Designing a nanobody against a Moraxella gingipain domain-containing protein

The starting design was a nanobody (VHH) lying across the strands of a gingipain domain-containing protein from Moraxella, whose sequence here may cover just one domain. All structures and outcomes below were computed rather than measured, and real binding may differ.

Target sequence: MGSLMNLGYCSTGVCESVWLALHLLESDYIGAYYVGDSGTDTSSIYGEDSPLAYSYESTPSVVNNGVAYYPIRLHFVGDMPIDESGEQINYVDFSQELLFNPITKEYQ

Starting design: DVQLQESGGGSVQAGGSLTLSCTASGLTYRIRIMGWYRQAPGKERELIATIFMGGGTYYKDSVQGRFIITRDNTGDNTKSTVTLQMNRLKPEDTAVYYCNTYSTFFGFSTWGQGTRVTVSS

Backbone model:
Amino acid sequence: MGSLMNLGYCSTGVCESVWLALHLLESDYIGAYYVGDSGTDTSSIYGEDSPLAYSYESTPSVVNNGVAYYPIRLHFVGDMPIDESGEQINYVDFSQELLFNPITKEYQ
Amino acid sequence: DVQLQESGGGSVQAGGSLTLSCTASGLTYRIRIMGWYRQAPGKERELIATIFMGGGTYYKDSVQGRFIITRDNTGDNTKSTVTLQMNRLKPEDTAVYYCNTYSTFFGFSTWGQGTRVTVSS
Repeated sequence: MGSLMNLGYCSTGVCESVWLALHLLESDYIGAYYVGDSGTDTSSIYGEDSPLAYSYESTPSVVNNGVAYYPIRLHFVGDMPIDESGEQINYVDFSQELLFNPITKEYQ
Repeated sequence: DVQLQESGGGSVQAGGSLTLSCTASGLTYRIRIMGWYRQAPGKERELIATIFMGGGTYYKDSVQGRFIITRDNTGDNTKSTVTLQMNRLKPEDTAVYYCNTYSTFFGFSTWGQGTRVTVSS
């Protein structure tokens, strides 16, 4: 049993957000778990035609297979950095499935 | 690599206040989210507060209005100090508190060592 929450914030030309999975752990207790990036937009800083600008978002879906911590699929679309440097931006259209690791208590 | 150092834990009577601090270095522009988790004895670790690099915040309902997360960035945003001001503490707040960073691009988390908070009646 669970739901998804989008947690986002925009400041000074950058918008950023993430998906959290909310799971009922015990009768009164809800755990929150980072799932992945929900979107970032830097076009206001660099200008929309800049090769350094990027803007992407992800759309989540739950893979209901009868387990307590459902797998979550993120579908990424947009212009996205391909590594941590931020120097190469590619258009992407792909999906990633994230599984809950019950030992680490993280989606991976 | 990201380095995290936590401090400020201790014992306090119910109704009291404590301030936790977490210093982070080695941050990149891709590590935009920091937060605090806690783990009470016999419970799972839970996210209680989140702060974005730009200052936006999120709080779990059980701490909303009592806890305040703040963030001060330096070193061209490669360093940050994140503070959790905990007010009107209750025995239910007794836990080990962990500072955390989350890289939004690849889903990497880095965790601090934890600092213990004990609230007695």

Numbering is sequential along each chain, with no antibody scheme, and residues belong to the binder unless assigned to the target. In CDR1, R32 formed a salt bridge with target E16, and I33 rested on target V18 and Y34. CDR2 covered target L7 with F52 and Y58, while CDR3 laid F105 and F106 along target M80 to E84. Framework E44 paired with target K105.

1. The first variant changed R to P at position 32 and T to E at position 104. The arginine had paired with target E16, and the threonine had touched target D37. The predicted change in binding was a large decrease, and no reliable pose emerged. Proline removed a positive charge and glutamate added a negative one near an aspartate, so either could have been responsible.

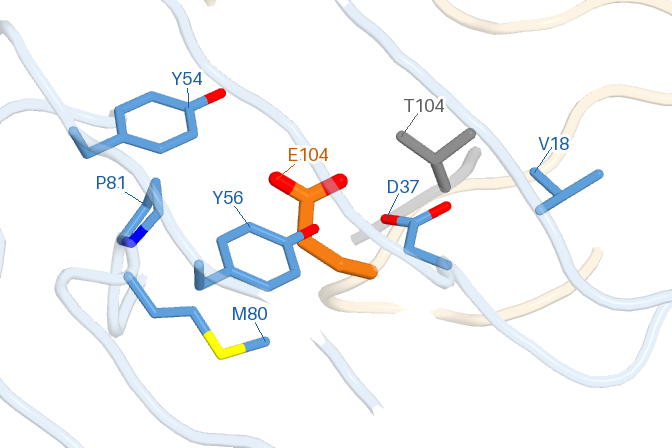
T to E at position 104, with the old side chain gray, the new one orange, and target residues including D37, Y56 and M80 blue. Here and below, any dashes link polar atoms that lie close in one sampled model; a bond that most other predictions lack is treated as absent in the text.

2. Y to L at position 29 came with Y to V at position 102. Y29 had hydrogen-bonded to the backbone of target G86, while Y102 had lain on target Y34 and bonded to the backbone of target G36. Binding was predicted to worsen. The binder's placement became uncertain, perhaps because neither new side chain could form hydrogen bonds.

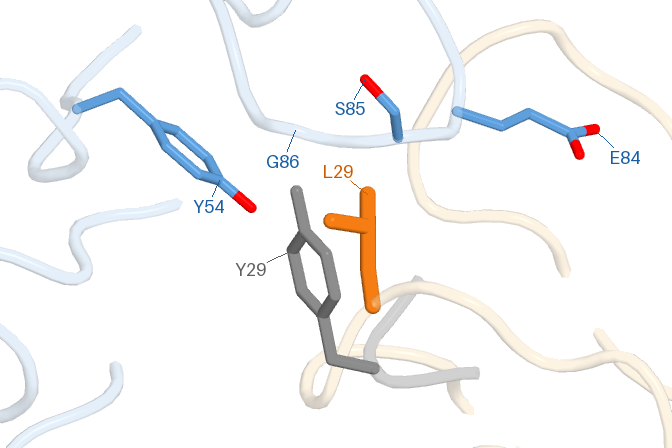
Y to L at position 29, near target E84, S85 and G86.

3. Next came F to Y at position 52, which had covered target L7, G8, Y9 and E16, and Y to W at position 102, over target Y34. The prediction made this a likely setback, leaving the starting design as the current lead. With no dependable pose, crowding by the larger side chains was only a guess.

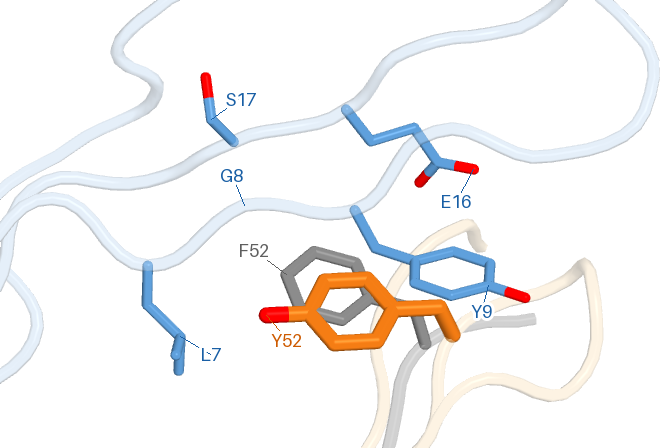
F to Y at position 52, near target L7, G8, Y9 and E16.

4. In CDR2, F to L at position 52 was paired with G to V at position 54. F52 had covered the patch around target G8, while the glycine had only grazed target Y9, S11 and E16. The modelled grip tightened, and this variant became the current lead. L52 kept target L7, G8 and E16, V54 met target Y9, V14 and E16, and the backbones of M53 and V54 hydrogen-bonded to target E16. Together, the mutations probably let the loop settle closer to the strands.

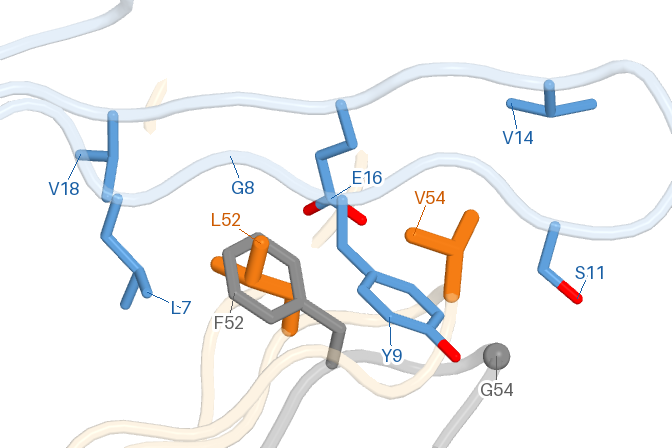
F to L at position 52 and G to V at position 54, near target L7, Y9, V14 and E16.

5. T to I at position 28 accompanied F to L at position 105. In the current lead, T28 had rested on target E84, and F105 had brushed target P81 and D83. The computed result was a decrease in binding. L105 reached target M80, but I28 hardly met target E84. Since L27 and R30 gained contacts with that glutamate, the interface offered no clear explanation.

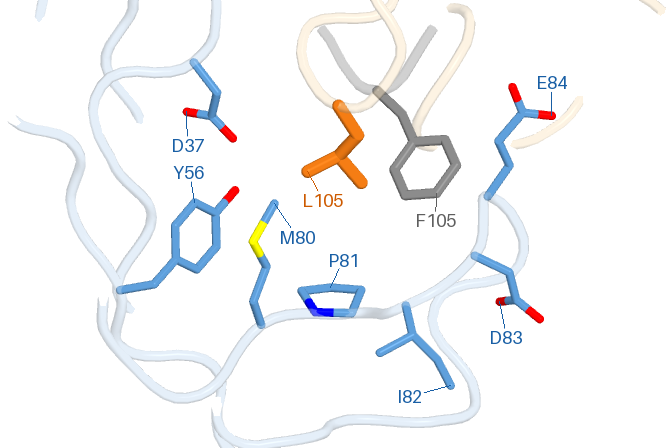
F to L at position 105, near target M80, P81 and D83.

6. T to N at position 28, beside target E84, was combined with N to D at position 100, a CDR3 residue that had scarcely reached target Y34. Predicted binding worsened sharply, and the binder could not be placed with confidence. An added negative charge may have suited this acidic target poorly, though neither mutation was tested alone.

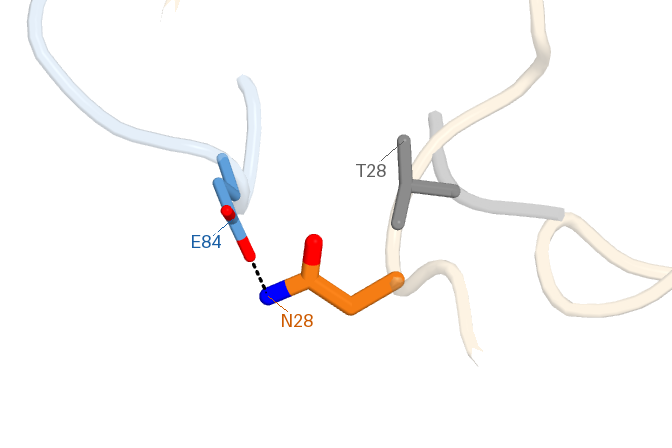
T to N at position 28, near target E84.

7. L to I at position 52 altered only the side chain lying on target L7, G8 and E16. This was likely a setback for binding, as modelled. Isoleucine lost target L7, and the backbone bonds from M53 and V54 to target E16 disappeared. Branching closer to the backbone probably disturbed the loop's fit, even at unchanged size.

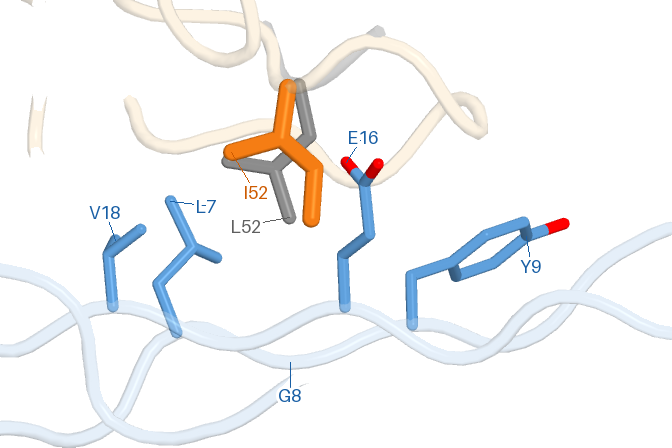
L to I at position 52, near target L7, G8 and E16.

8. V to F at position 54 replaced the residue nestled among target Y9, V14 and E16. The predicted grip loosened greatly, with no trustworthy pose. The ring was probably too large for a space that had accommodated valine.

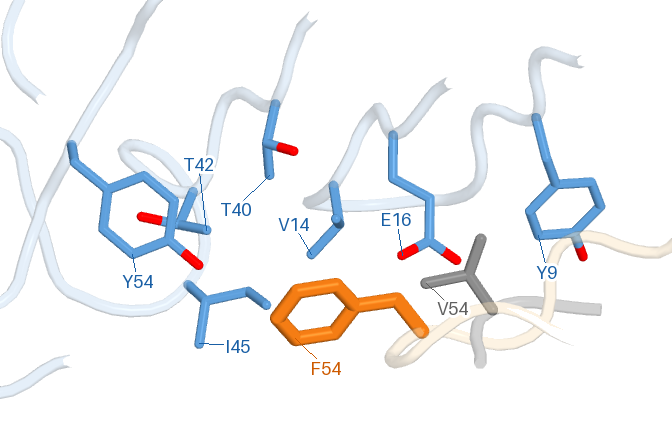
V to F at position 54, near target Y9, V14 and E16.

9. N to G at position 100 removed a side chain that had only skimmed target Y34. A large decrease in binding was predicted, and the pose was unresolved. So faint a contact could not explain this. As the aspartate variant had also fared badly, asparagine may have supported the shape of CDR3.

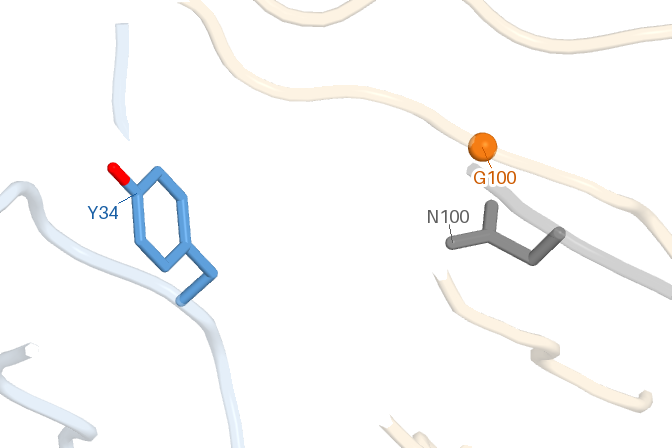
N to G at position 100, near target Y34.

10. R to K at position 32 came with Y to H at position 102. In the current lead, R32 had no stable partner, while Y102 had lain on target Y34 and bonded to the backbone of target V35. Computed binding improved, and both mutations were carried forward. K32 formed a salt bridge with target D37 and hydrogen bonds to target T40 and the backbones of target S17 and G39. H102 stayed on target Y34, though Y37 and T50 left it. Lysine's compact charged tip seemed to fit this polar site, but histidine may also have contributed.

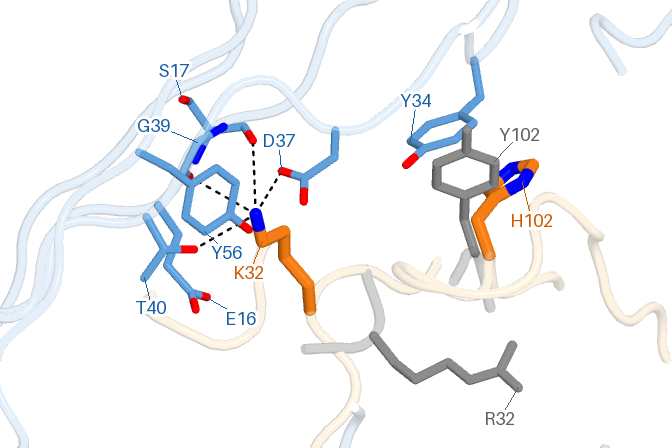
R to K at position 32 and Y to H at position 102, near target S17, Y34, D37 and T40.

11. I to S at position 33 was joined by Y to H at position 58. I33 had touched target V18 and Y34, and Y58 had spanned target M5, L7, L20 and A32. The pair was predicted to be a major setback, and gave no credible pose. Smaller, more polar side chains probably covered these hydrophobic patches poorly.

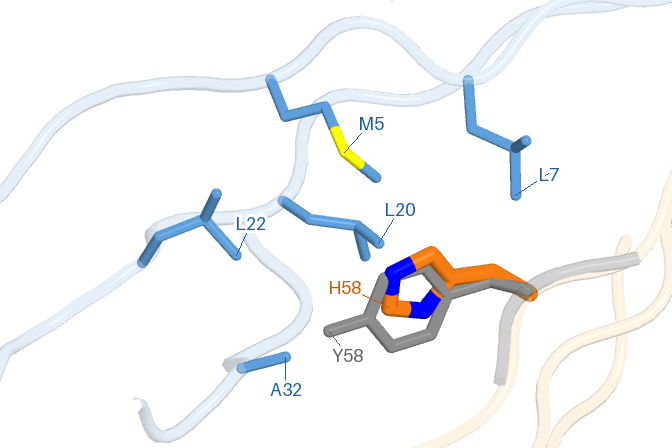
Y to H at position 58, near target M5, L7, L20 and A32.

12. This variant combined M to R at position 53, T to G at position 104 and F to H at position 105. M53 had lacked a lasting contact, T104 had touched target D37, and F105 had met target P81, D83 and E84. The modelled grip tightened, and all three entered the current lead. R53 formed a salt bridge with target E16, as R30 lost its own. H105 lay among target D37, Y56, M80 and P81, hydrogen-bonding to all but the methionine. G104 made little contact but may have helped the loop bend into place, although the individual contributions were not separated.

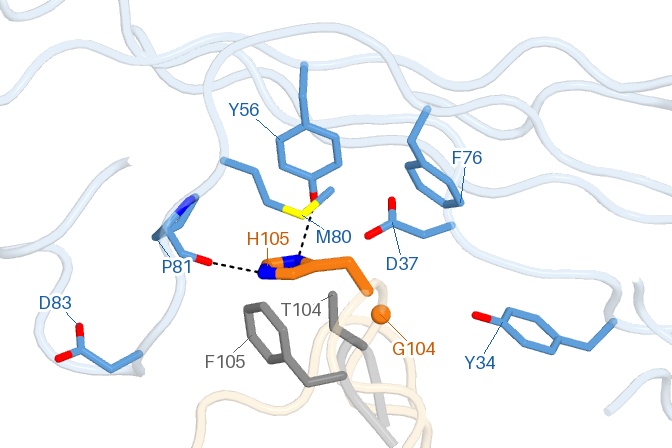
F to H at position 105 and T to G at position 104, near target D37, Y56, M80 and P81.

13. K to N at position 32, H to S at position 105 and F to H at position 106 came together. K32 and H105 had bonded to target D37 and nearby residues, and F106 had lain along target I82 to E84. The expected effect on binding was a decrease. The pose shifted: N32 held no stable contact, S105 moved to target F76 and Q96, and H106 only grazed the latter. Losing the network around target D37 was a plausible cause.

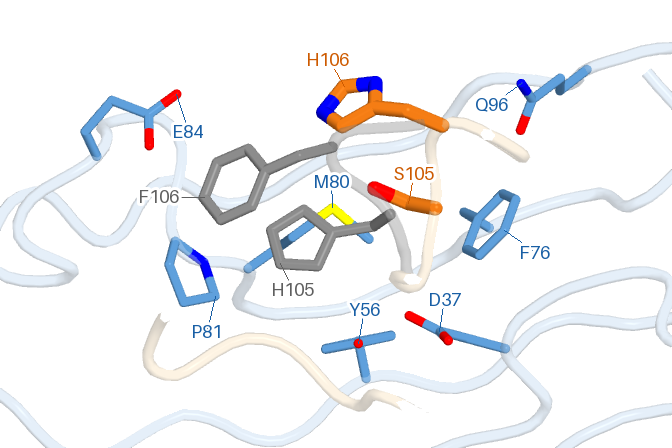
H to S at position 105 and F to H at position 106, near target D37, F76 and Q96.

14. Y to L at position 29 and R to K at position 30 were combined with L to D at position 52. Y29 had touched target E84, R30 had no regular partner, and L52 had covered target L7, G8 and V18. Binding was predicted to worsen greatly, with no reliable placement. Aspartate on a hydrophobic patch near target E16 was a natural suspect, though L29 had also appeared in an earlier setback.

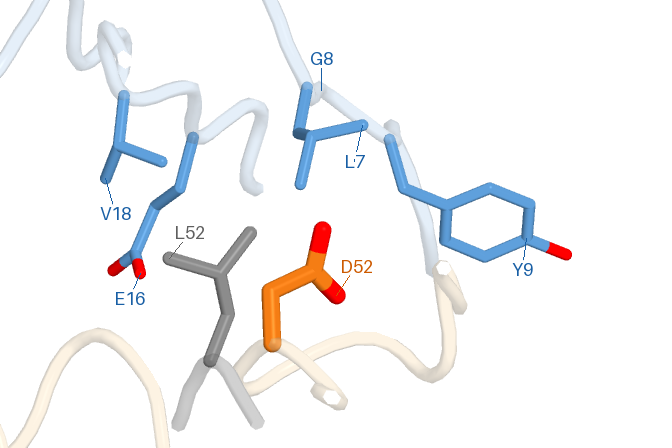
L to D at position 52, near target L7, E16 and V18.

15. H to F at position 102 was paired with H to P at position 105. H102 had touched target Y34 and bonded to target E106, while H105 had bonded to target D37, Y56 and P81. By the prediction, this was likely a severe setback. F102 lay on target Y34 and G36, and P105 on target D37 and M80, but neither made hydrogen bonds. Nonpolar contact apparently could not replace them.

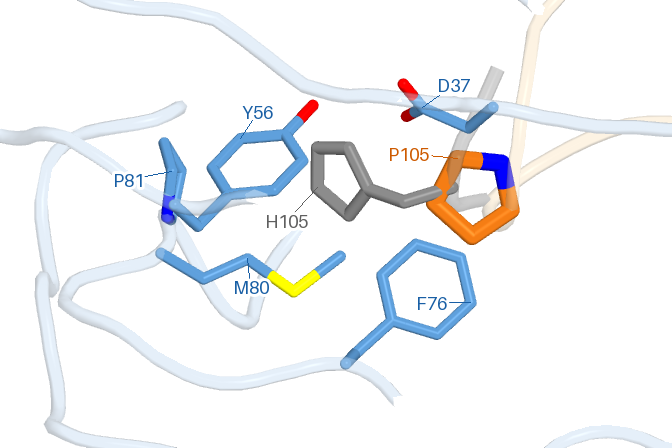
H to P at position 105, near target D37, Y56, M80 and P81.

16. I to L at position 33 changed the side chain resting on target V18 and Y34. The computed grip tightened, making this the current lead. Leucine kept both contacts, and neighbouring K32 gained a hydrogen bond to target Y56. Moving the branch away from the backbone may have let CDR1 seat the lysine better.

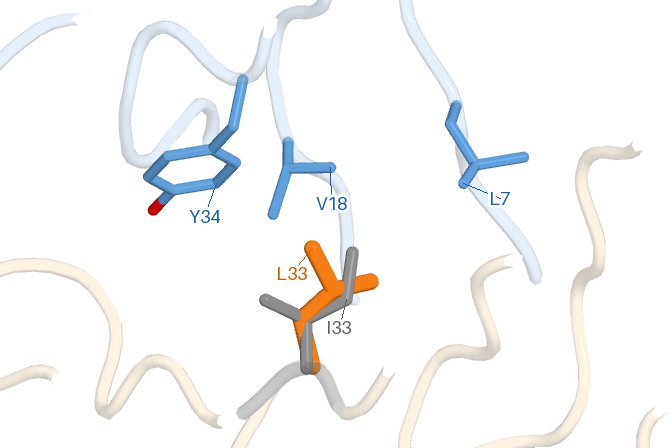
I to L at position 33, near target L7, V18 and Y34.

17. Y to L at position 58 came with F to Y at position 106. Y58 had covered target M5, L7, L20 and A32, and F106 had lined target I82 to E84. Predicted binding showed essentially no change, so the current lead stayed. L58 kept only target M5 and L7, while Y106 lost target I82 but bonded to the backbone of target D83. Gains and losses may have cancelled.

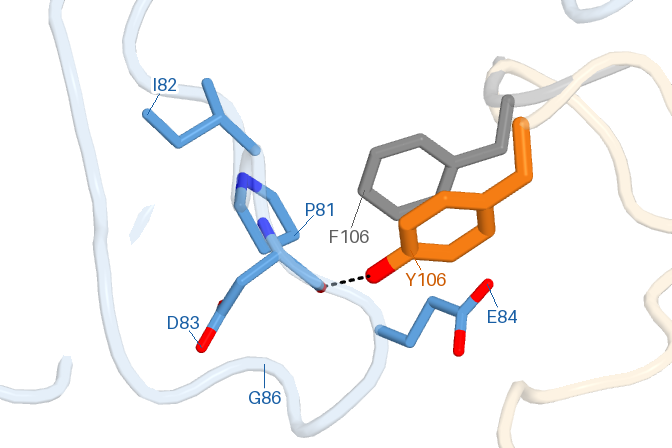
F to Y at position 106, near target I82, D83 and E84.

The best design overall was variant 16, carrying K32, L33, L52, R53, V54, H102, G104 and H105. It was predicted to bind far better than the start, through a confidently modelled interface.

Final design: DVQLQESGGGSVQAGGSLTLSCTASGLTYRIKLMGWYRQAPGKERELIATILRVGGTYYKDSVQGRFIITRDNTGDNTKSTVTLQMNRLKPEDTAVYYCNTHSGHFGFSTWGQGTRVTVSS

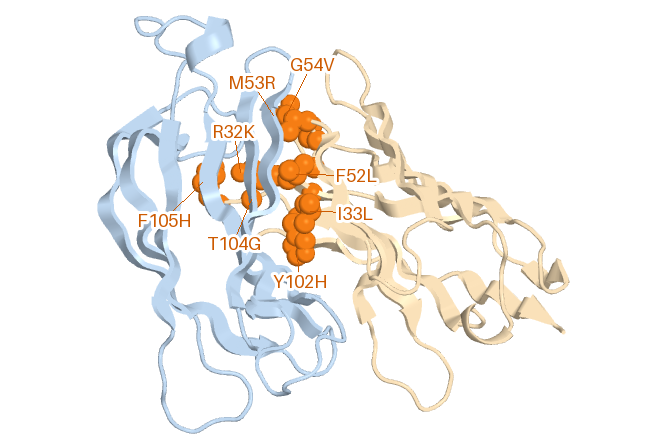
The whole final complex, with the target pale blue, the binder pale orange and the side chains that differ from the start as orange spheres.

The predictions favored closely fitted hydrophobic side chains over the target's strands: leucine rather than isoleucine at positions 33 and 52, and valine rather than phenylalanine at 54. Y58 covered the patch around target L7 and L20, and F106 lined the target's I82 to E84 loop, although leucine and tyrosine were tolerated there as a pair. At the acidic sites, the favored designs offered positive charges and hydrogen bonds, with K32 and H105 at target D37 and Y56, R53 at target E16, and H102 at target E106.

The predictions also argued for keeping N100 despite its faint contact. Less certainly, since these mutations came in combinations, they argued against proline at 32 or 105, acidic residues at 52, 100 or 104, and smaller polar side chains at 33 and 58.